# A nanobody against a plant acetyltransferase subunit

The surface covered by this nanobody was mostly helical, with acidic side chains in one part and exposed leucines and a tyrosine alongside. It belonged to the auxiliary subunit of a putative acetyltransferase A from Pentapetalae, and the sequence used may represent just one domain.

Target: MDEQKETEDVEELTKAIAFKPELQMLHLRAAFYESMSDYDLALRDCEAALCLDPNHKETLELYNRTLKESAEFYT

Starting nanobody: QVQLVESGGGLVQAGGSLRLSCAASGITSRRYLMAWYRQDPGKQRALVARILAFGITNYDDSVKGRFTISRDNAKNTVHLQMNSLKPEDTAVYYCNAIVAGDGGDYWGQGTQVTVSS

Co-folded model of the target and the binder:
Amino acid sequence: MDEQKETEDVEELTKAIAFKPELQMLHLRAAFYESMSDYDLALRDCEAALCLDPNHKETLELYNRTLKESAEFYT
Amino acid sequence: QVQLVESGGGLVQAGGSLRLSCAASGITSRRYLMAWYRQDPGKQRALVARILAFGITNYDDSVKGRFTISRDNAKNTVHLQMNSLKPEDTAVYYCNAIVAGDGGDYWGQGTQVTVSS
């Protein structure tokens, strides 16, 4: 995976989110953070997305997976 | 291992209040979510309220404004304050936790809430 490309995508999403946080942008940034093994950042973006739509299935799946994955880095 | 113990259920008149508590033992990570589910006979458990690892809360629409979930991280205890209770709130309420590190999905034994008209 090209880490520079992911970092650039996260930077662009961060600008967009700062302007107007939307569910799809928060979910996507969380997915990039999970791919980069930045699990706390992924979890925080999932929580923000779930604040906007608590029943968003794809974000719930990402959240639960990321929570379980984070064990290897935070226990 | 993680164990969850619910308390605070009982019988109450419509319009009344109850406070459910769930004490968790054996949690070894600071990354965990806790939730309350309810179960009606013959149905799957349904989410009532959830508090996520960093403190965001979610509520089923039917309880918004009436129920409040809170967590005391020092004691690993979650509470559900149930106000303005209706007969439709009658159910068995289950505490649930998902904990980083052990991959587990943990459940308590349930506590009965009965709201009479």

Binding was never measured, and every structure and outcome here came from a prediction model. Residues are numbered sequentially along each chain, without an antibody numbering scheme.

In the starting model, the binder's CDR1 loop reached target Asp40 and Tyr63. CDR2 lay along the stretch from Asp40 to Pro54, and CDR3 rested against target Leu67. Each design swapped one or two binder residues in the baseline, meaning the best design up to that point.

## 1. Ile56Ala

Binder Ile56, in CDR2, lay against target Glu47 and Cys51 and hydrogen-bonded to Glu47 through its backbone. With Ile56Ala in place, predicted binding rose, and this design became the baseline. Alanine kept both interactions with Glu47 but no longer reached Cys51. The branched side chain may have crowded the helix, whereas a methyl group let the loop settle.

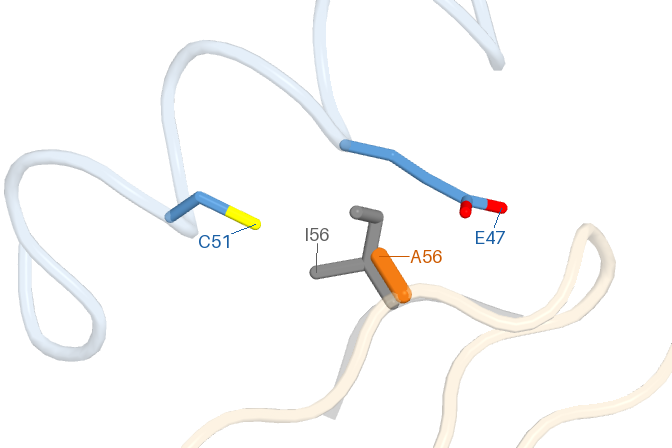
Ile56Ala beside target Glu47 and Cys51, with the old side chain gray, the new one orange and target residues blue. Dashes in these pictures mark polar contacts in a single prediction; a bond that most other predictions lack is treated as absent in the text.

## 2. Ile98Val and Asp102Gln

In the baseline's CDR3, Ile98 leaned on target Asn64, while Asp102 had no lasting contact. When both swaps were tried, binding held steady in the model, and neither was kept. The shorter valine only grazed target Asn64 and Leu67, and Gln102 stayed clear of the target. The lighter contact at position 98 had no evident cost in this pairing.

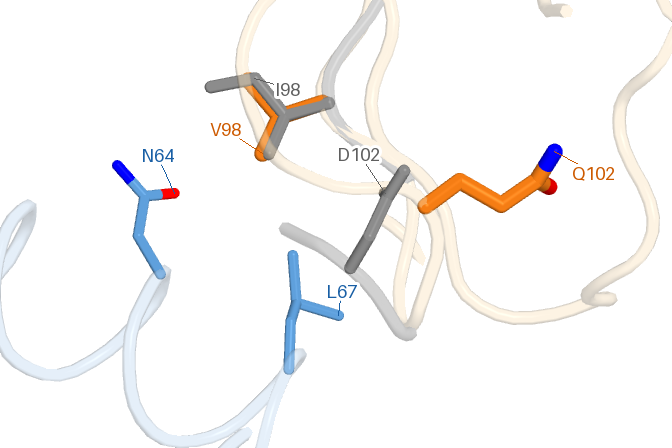
Ile98Val and Asp102Gln, with target Asn64 and Leu67.

## 3. Gly103Leu

Gly103, also in CDR3, made no regular contact with the target. Gly103Leu made predicted binding stronger and joined the baseline. The backbone of Leu103 hydrogen-bonded to target Lys68. Binder Leu33 and Ile98 now met target Leu67, and Ile98 also reached Lys68. Leucine permits fewer backbone conformations than glycine, so it may have steadied the loop against the helix.

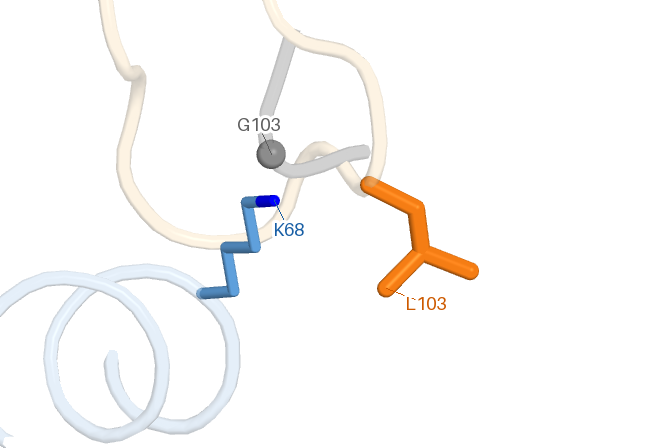
Gly103Leu beside target Lys68.

## 4. Arg31Tyr and Arg50Trp

Binder Arg31, in CDR1, formed a salt bridge with target Asp40, and Arg50, in CDR2, hydrogen-bonded to the backbone of target Pro54. The aromatic pair appeared to impair modelled binding severely and was discarded. The model could not place the nanobody reliably. Lost positive charge or added ring bulk could have been responsible, at either position.

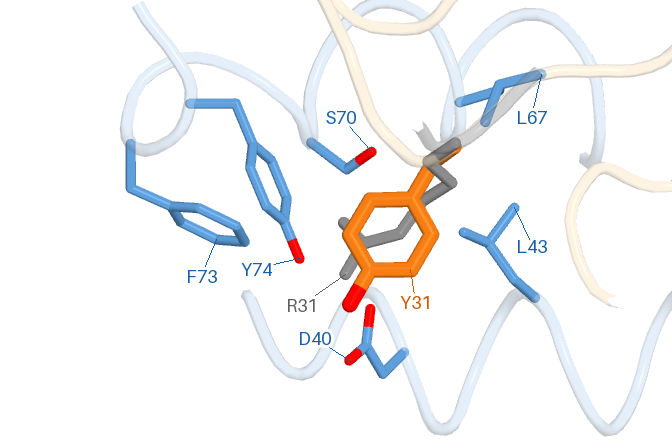
Arg31Tyr, with the variant overlaid on the earlier pose, near target Asp40, Leu43, Leu67 and Tyr74.

## 5. Leu52Ile and Asp102Met

Binder Leu52, in CDR2, nestled among target Glu47, Leu50 and Tyr63, while Asp102 brushed Lys68. The prediction for this pair was a large regression from the baseline, which stood.

The nanobody shifted. Ile52 retained only Tyr63, and Met102 skimmed target Ala71. Binder Leu33 traded Tyr63 and Leu67 for Asn64, Ala53 lost its backbone bond to Glu47, and Arg31 picked up Leu43 and a salt bridge with Glu47. Isoleucine branches closer to the backbone than leucine and may have fitted poorly, although Met102 could also have contributed.

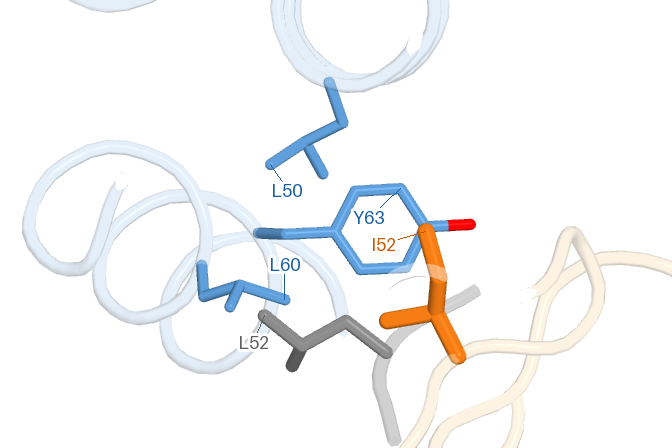
Leu52Ile, with the old binder overlaid on the new pose, near target Leu50, Leu60 and Tyr63.

## 6. Phe54Glu

Phe54, in CDR2, lay across target Asp40, Leu43, Arg44 and Glu47, and its backbone hydrogen-bonded to Glu47. Under Phe54Glu, predicted binding was far worse, and the swap was dropped. No dependable arrangement of the complex emerged. The swap removed a broad nonpolar ring and brought negative charge toward Asp40 and Glu47, and both changes were probably harmful.

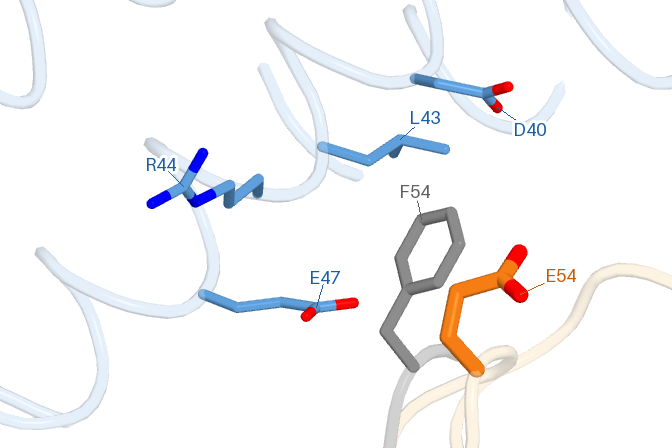
Phe54Glu among target Asp40, Leu43, Arg44 and Glu47.

## 7. Arg31Pro

This swap replaced the binder arginine paired with target Asp40. With Arg31Pro in place, predicted binding fell sharply, so arginine stayed. The nanobody's position became uncertain. Proline cannot form a salt bridge, and its ring may also have distorted CDR1.

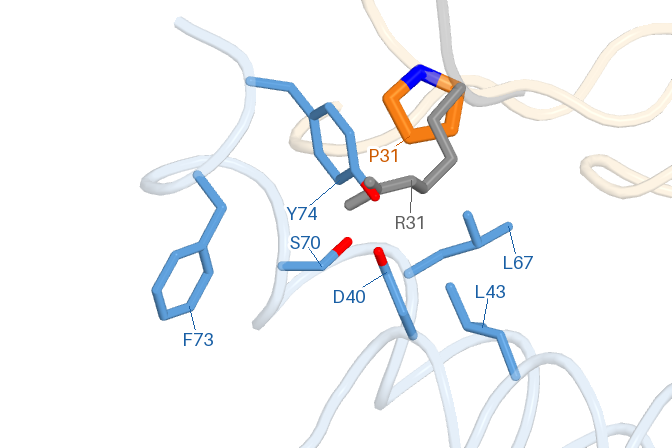
Arg31Pro near target Asp40, Leu43, Leu67 and Tyr74.

## 8. Val99Ile

Val99, in CDR3, was in only marginal contact with target Leu67 and Lys68. When isoleucine was tried, modelled binding held steady, and the baseline remained. Ile99 was just as peripheral, suggesting that its extra carbon found little to cover. A backbone hydrogen bond appeared between binder Arg30 and target Glu72, without evident benefit.

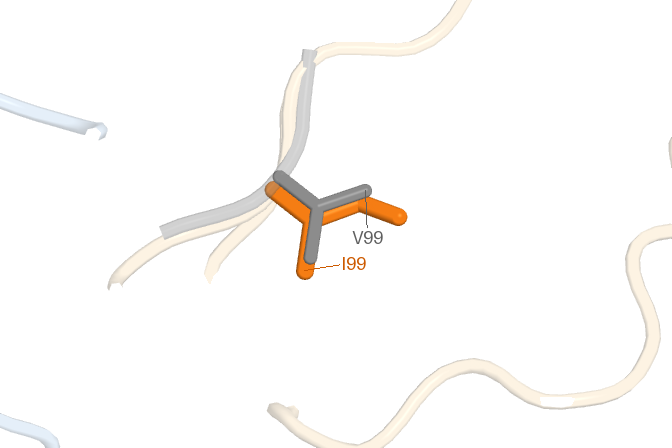
Val99Ile, with no target residue near enough to be drawn.

## 9. Arg31Lys and Thr57Val

Binder Arg31 supplied the salt bridge to target Asp40, and Thr57, in CDR2, lightly touched target Cys51. Together, the swaps made predicted binding stronger, and both entered the baseline. Lys31 preserved the salt bridge, and Val57 was as lightly engaged as threonine had been. The contacts did not explain the gain, and neither swap could be credited alone.

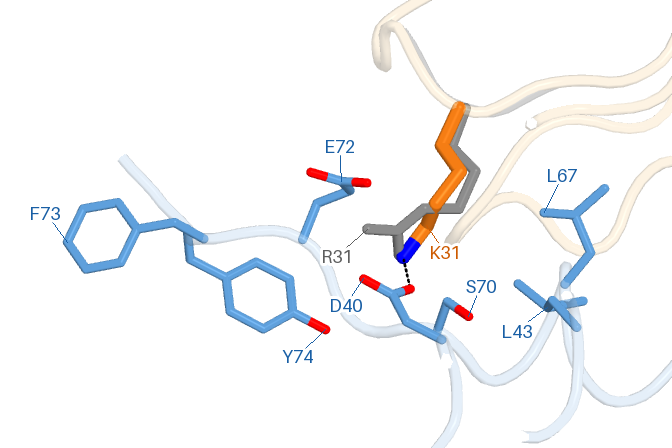
Arg31Lys near target Asp40, Leu43, Leu67 and Glu72.

## 10. Met34Ile and Val99Ile

Met34, in CDR1, had no persistent target contact, and Val99 skirted target Leu67 and Lys68. The pair appeared to leave modelled binding unaffected and was not retained. Neither isoleucine engaged the target more than its predecessor, which probably explained the result. Binder Lys31 gained contact and a salt bridge with target Glu72, to no apparent advantage.

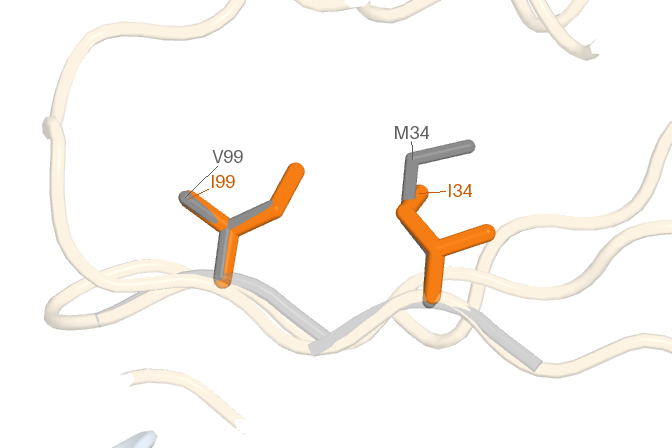
Val99Ile and Met34Ile, with no target residue within drawing range.

## 11. Val99Ile

The swap at Val99, on the fringe of target Leu67 and Lys68, was next made alone in the baseline carrying Lys31 and Val57. The prediction showed essentially no change, and valine stayed. Ile99 again only brushed those residues, so the position seemed indifferent to this small increase in size.

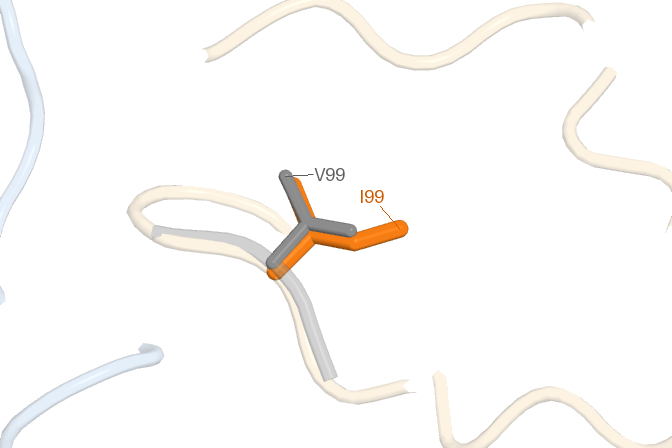
Val99Ile, with no target residue close enough to show.

## 12. Thr28Ile and Met34Ile

Neither Thr28 nor Met34, both in CDR1, made sustained contact with the target. Under the double swap, predicted binding was about the same, and the baseline stood. Ile28 just reached target Phe73, while Ile34 remained uninvolved. Apparently little of the added nonpolar surface was buried against the target.

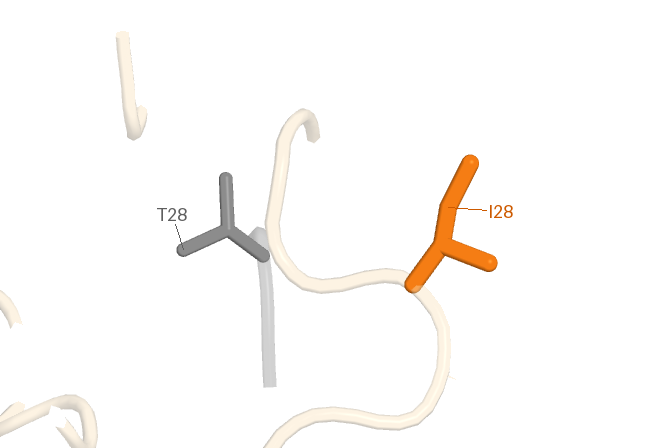
Thr28Ile, with the old binder overlaid on the new pose and no target residue near enough to draw.

## 13. Thr28Ile

Binder Thr28, which lay outside the interface, was then swapped alone. With Thr28Ile in place, predicted binding stayed level, and the swap was set aside. The glancing contact with target Phe73 recurred, but was presumably too slight to matter.

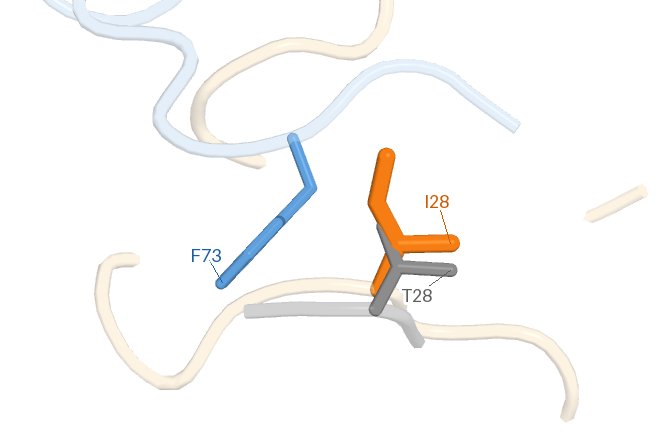
Thr28Ile beside target Phe73.

## 14. Leu52Pro

Binder Leu52 filled the space between target Glu47, Leu50 and Tyr63. When proline was tried, binding dropped in the model, so leucine was retained. Pro52 touched Glu47 and Tyr63 but missed Leu50. Binder Asn58 also lost its hydrogen bond to the Leu50 backbone, and Leu33 parted from target Leu67. Isoleucine had likewise lost Leu50, suggesting that leucine's reach and shape suited this site.

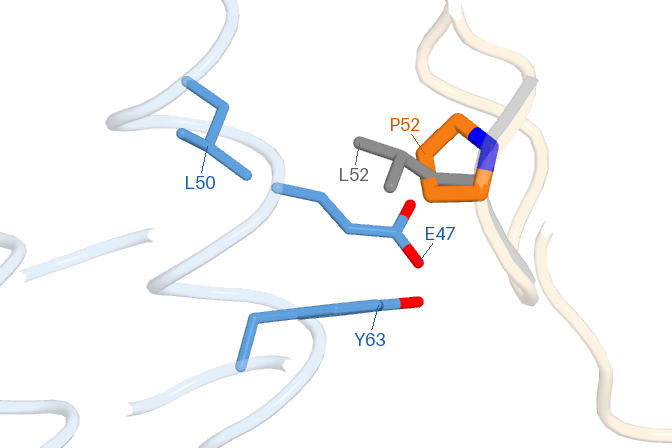
Leu52Pro among target Glu47, Leu50 and Tyr63.

## 15. Asp105Thr

Asp105, in CDR3, made fleeting contact with target Lys68. Asp105Thr made no appreciable difference to predicted binding and was not carried forward. Threonine hydrogen-bonded to Lys68, but this may merely have offset the loss of a negative charge near the lysine.

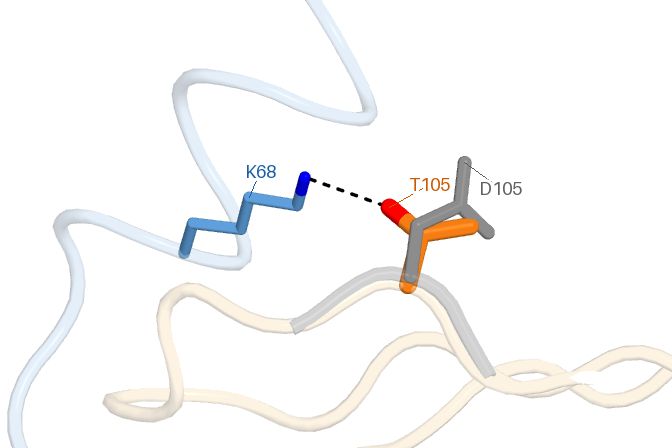
Asp105Thr beside target Lys68.

## 16. Asn58Thr and Gly101Thr

Asn58, in CDR2, hydrogen-bonded to the backbone of target Leu50 and lay against Leu50 and Pro54. Gly101, in CDR3, bonded backbone to backbone with target Leu67, Lys68 and Ser70. The pair appeared to impair modelled binding greatly and was rejected.

Thr58 touched Cys51 and Pro54 but lacked the hydrogen bond, and Thr101 only grazed target Ala71. Binder Leu33 lost Leu67, and Ile98 lost Asn64 and Leu67, although Leu103 gained side-chain contact with Lys68. Disrupted hydrogen bonding in either loop could have caused the decline.

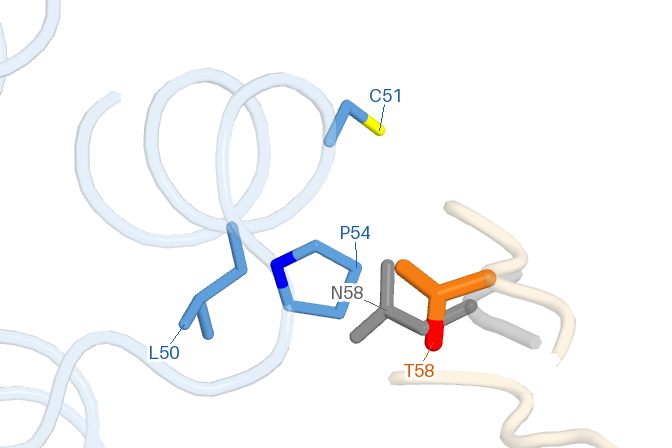
Asn58Thr near target Leu50, Cys51 and Pro54.

## 17. Ile98Thr and Gly101Thr

Binder Ile98 rested on target Asn64, Leu67 and Lys68, near the backbone bonds made by Gly101. This design was predicted to be a large regression from the baseline and was discarded. The smaller, polar Thr98 lost steady contact, Thr101 again only skimmed Ala71, and binder Leu33 left Leu67. Both designs containing Thr101 lost the same backbone bonds, suggesting that the close approach needed glycine, though that swap was never tested alone.

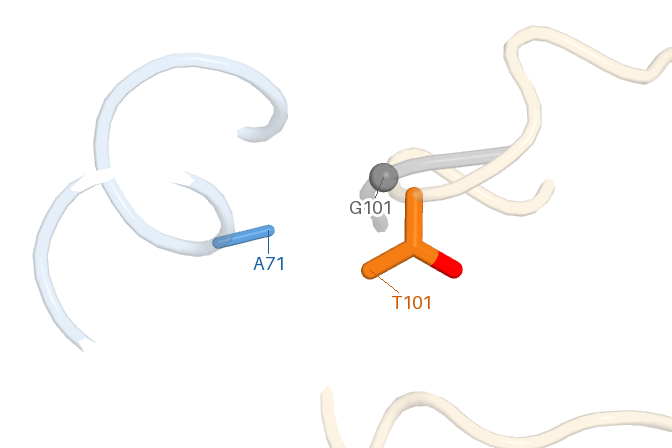
Gly101Thr, with the old binder overlaid on the new pose, beside target Ala71.

## 18. Phe54Val and Ala100Val

Binder Phe54 covered target Asp40, Leu43, Arg44 and Glu47, while Ala100, in CDR3, sat against Leu67. Under these swaps, predicted binding was much worse, and neither was kept. The model found no trustworthy placement. Valine, like glutamate, lacked the ring's broad surface at position 54, but crowding by Val100 was another possible cause.

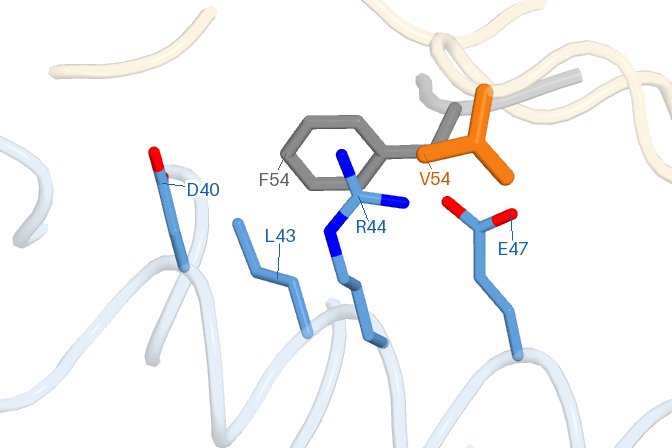
Phe54Val, with the variant overlaid on the earlier pose, near target Asp40, Leu43, Arg44 and Glu47.

## 19. Lys31Ile

Binder Lys31 held the salt bridge to target Asp40. With Lys31Ile in place, predicted binding fell steeply, and lysine stayed. The complex could no longer be modelled with confidence. Every design with an uncharged residue here had behaved this way, pointing to a need for a long, positively charged side chain.

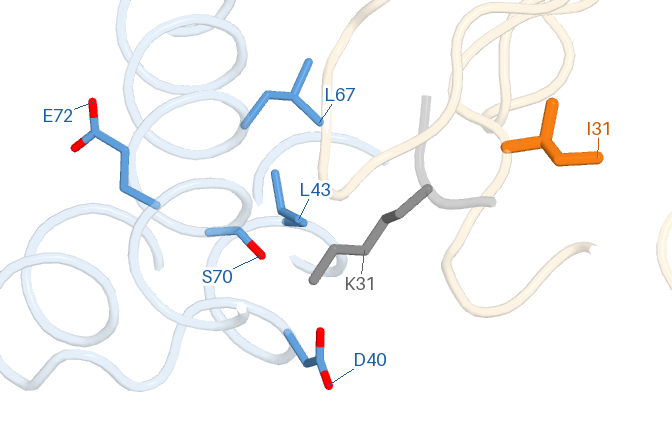
Lys31Ile near target Asp40, Leu43, Leu67 and Glu72.

## What the target wanted from a binder

The best design overall was design 9, carrying Arg31Lys, Ile56Ala, Thr57Val and Gly103Leu. Its predicted binding was far better than that of the starting nanobody, and its interface was modelled with confidence.

Final nanobody: QVQLVESGGGLVQAGGSLRLSCAASGITSRKYLMAWYRQDPGKQRALVARILAFGAVNYDDSVKGRFTISRDNAKNTVHLQMNSLKPEDTAVYYCNAIVAGDLGDYWGQGTQVTVSS

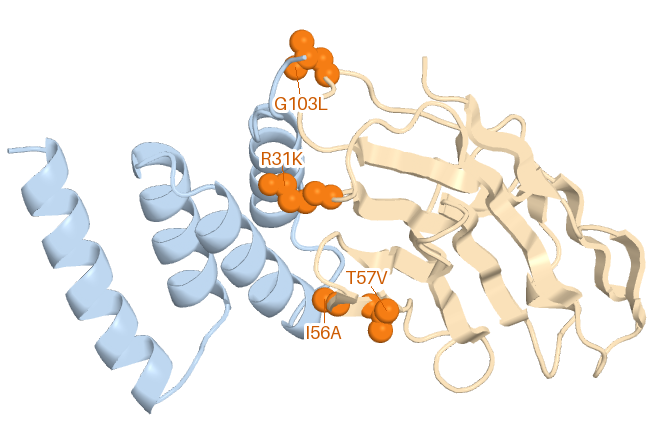
The final complex, with the target pale blue, the binder pale orange and side chains that differ from the start as orange spheres.

In CDR1, the predictions favored lysine or arginine at position 31, opposite target Asp40. In CDR2, they favored phenylalanine at 54 across Asp40, Leu43, Arg44 and Glu47, leucine at 52 between Leu50 and Tyr63, and a small alanine at 56. Backbone bonds from binder residues 53, 54 and 56 converged on target Glu47, while Arg50 and Asn58 bonded to the target's backbone.

Around target Leu67, the favored arrangement combined nonpolar binder residues Leu33, Ile98 and Ala100 with glycine at 101. Leucine was preferred to glycine at 103, perhaps for shaping the loop, since it was not itself among the main final contacts.

The predictions argued against removing the charge at 31, placing an acid at 54 or putting proline at 52. Less certainly, because these swaps came in pairs, they disfavored isoleucine at 52, valine at 54 and threonine at 101. The swaps tried at peripheral positions 28, 34, 99 and 105 offered no predicted gain, even when they added a contact.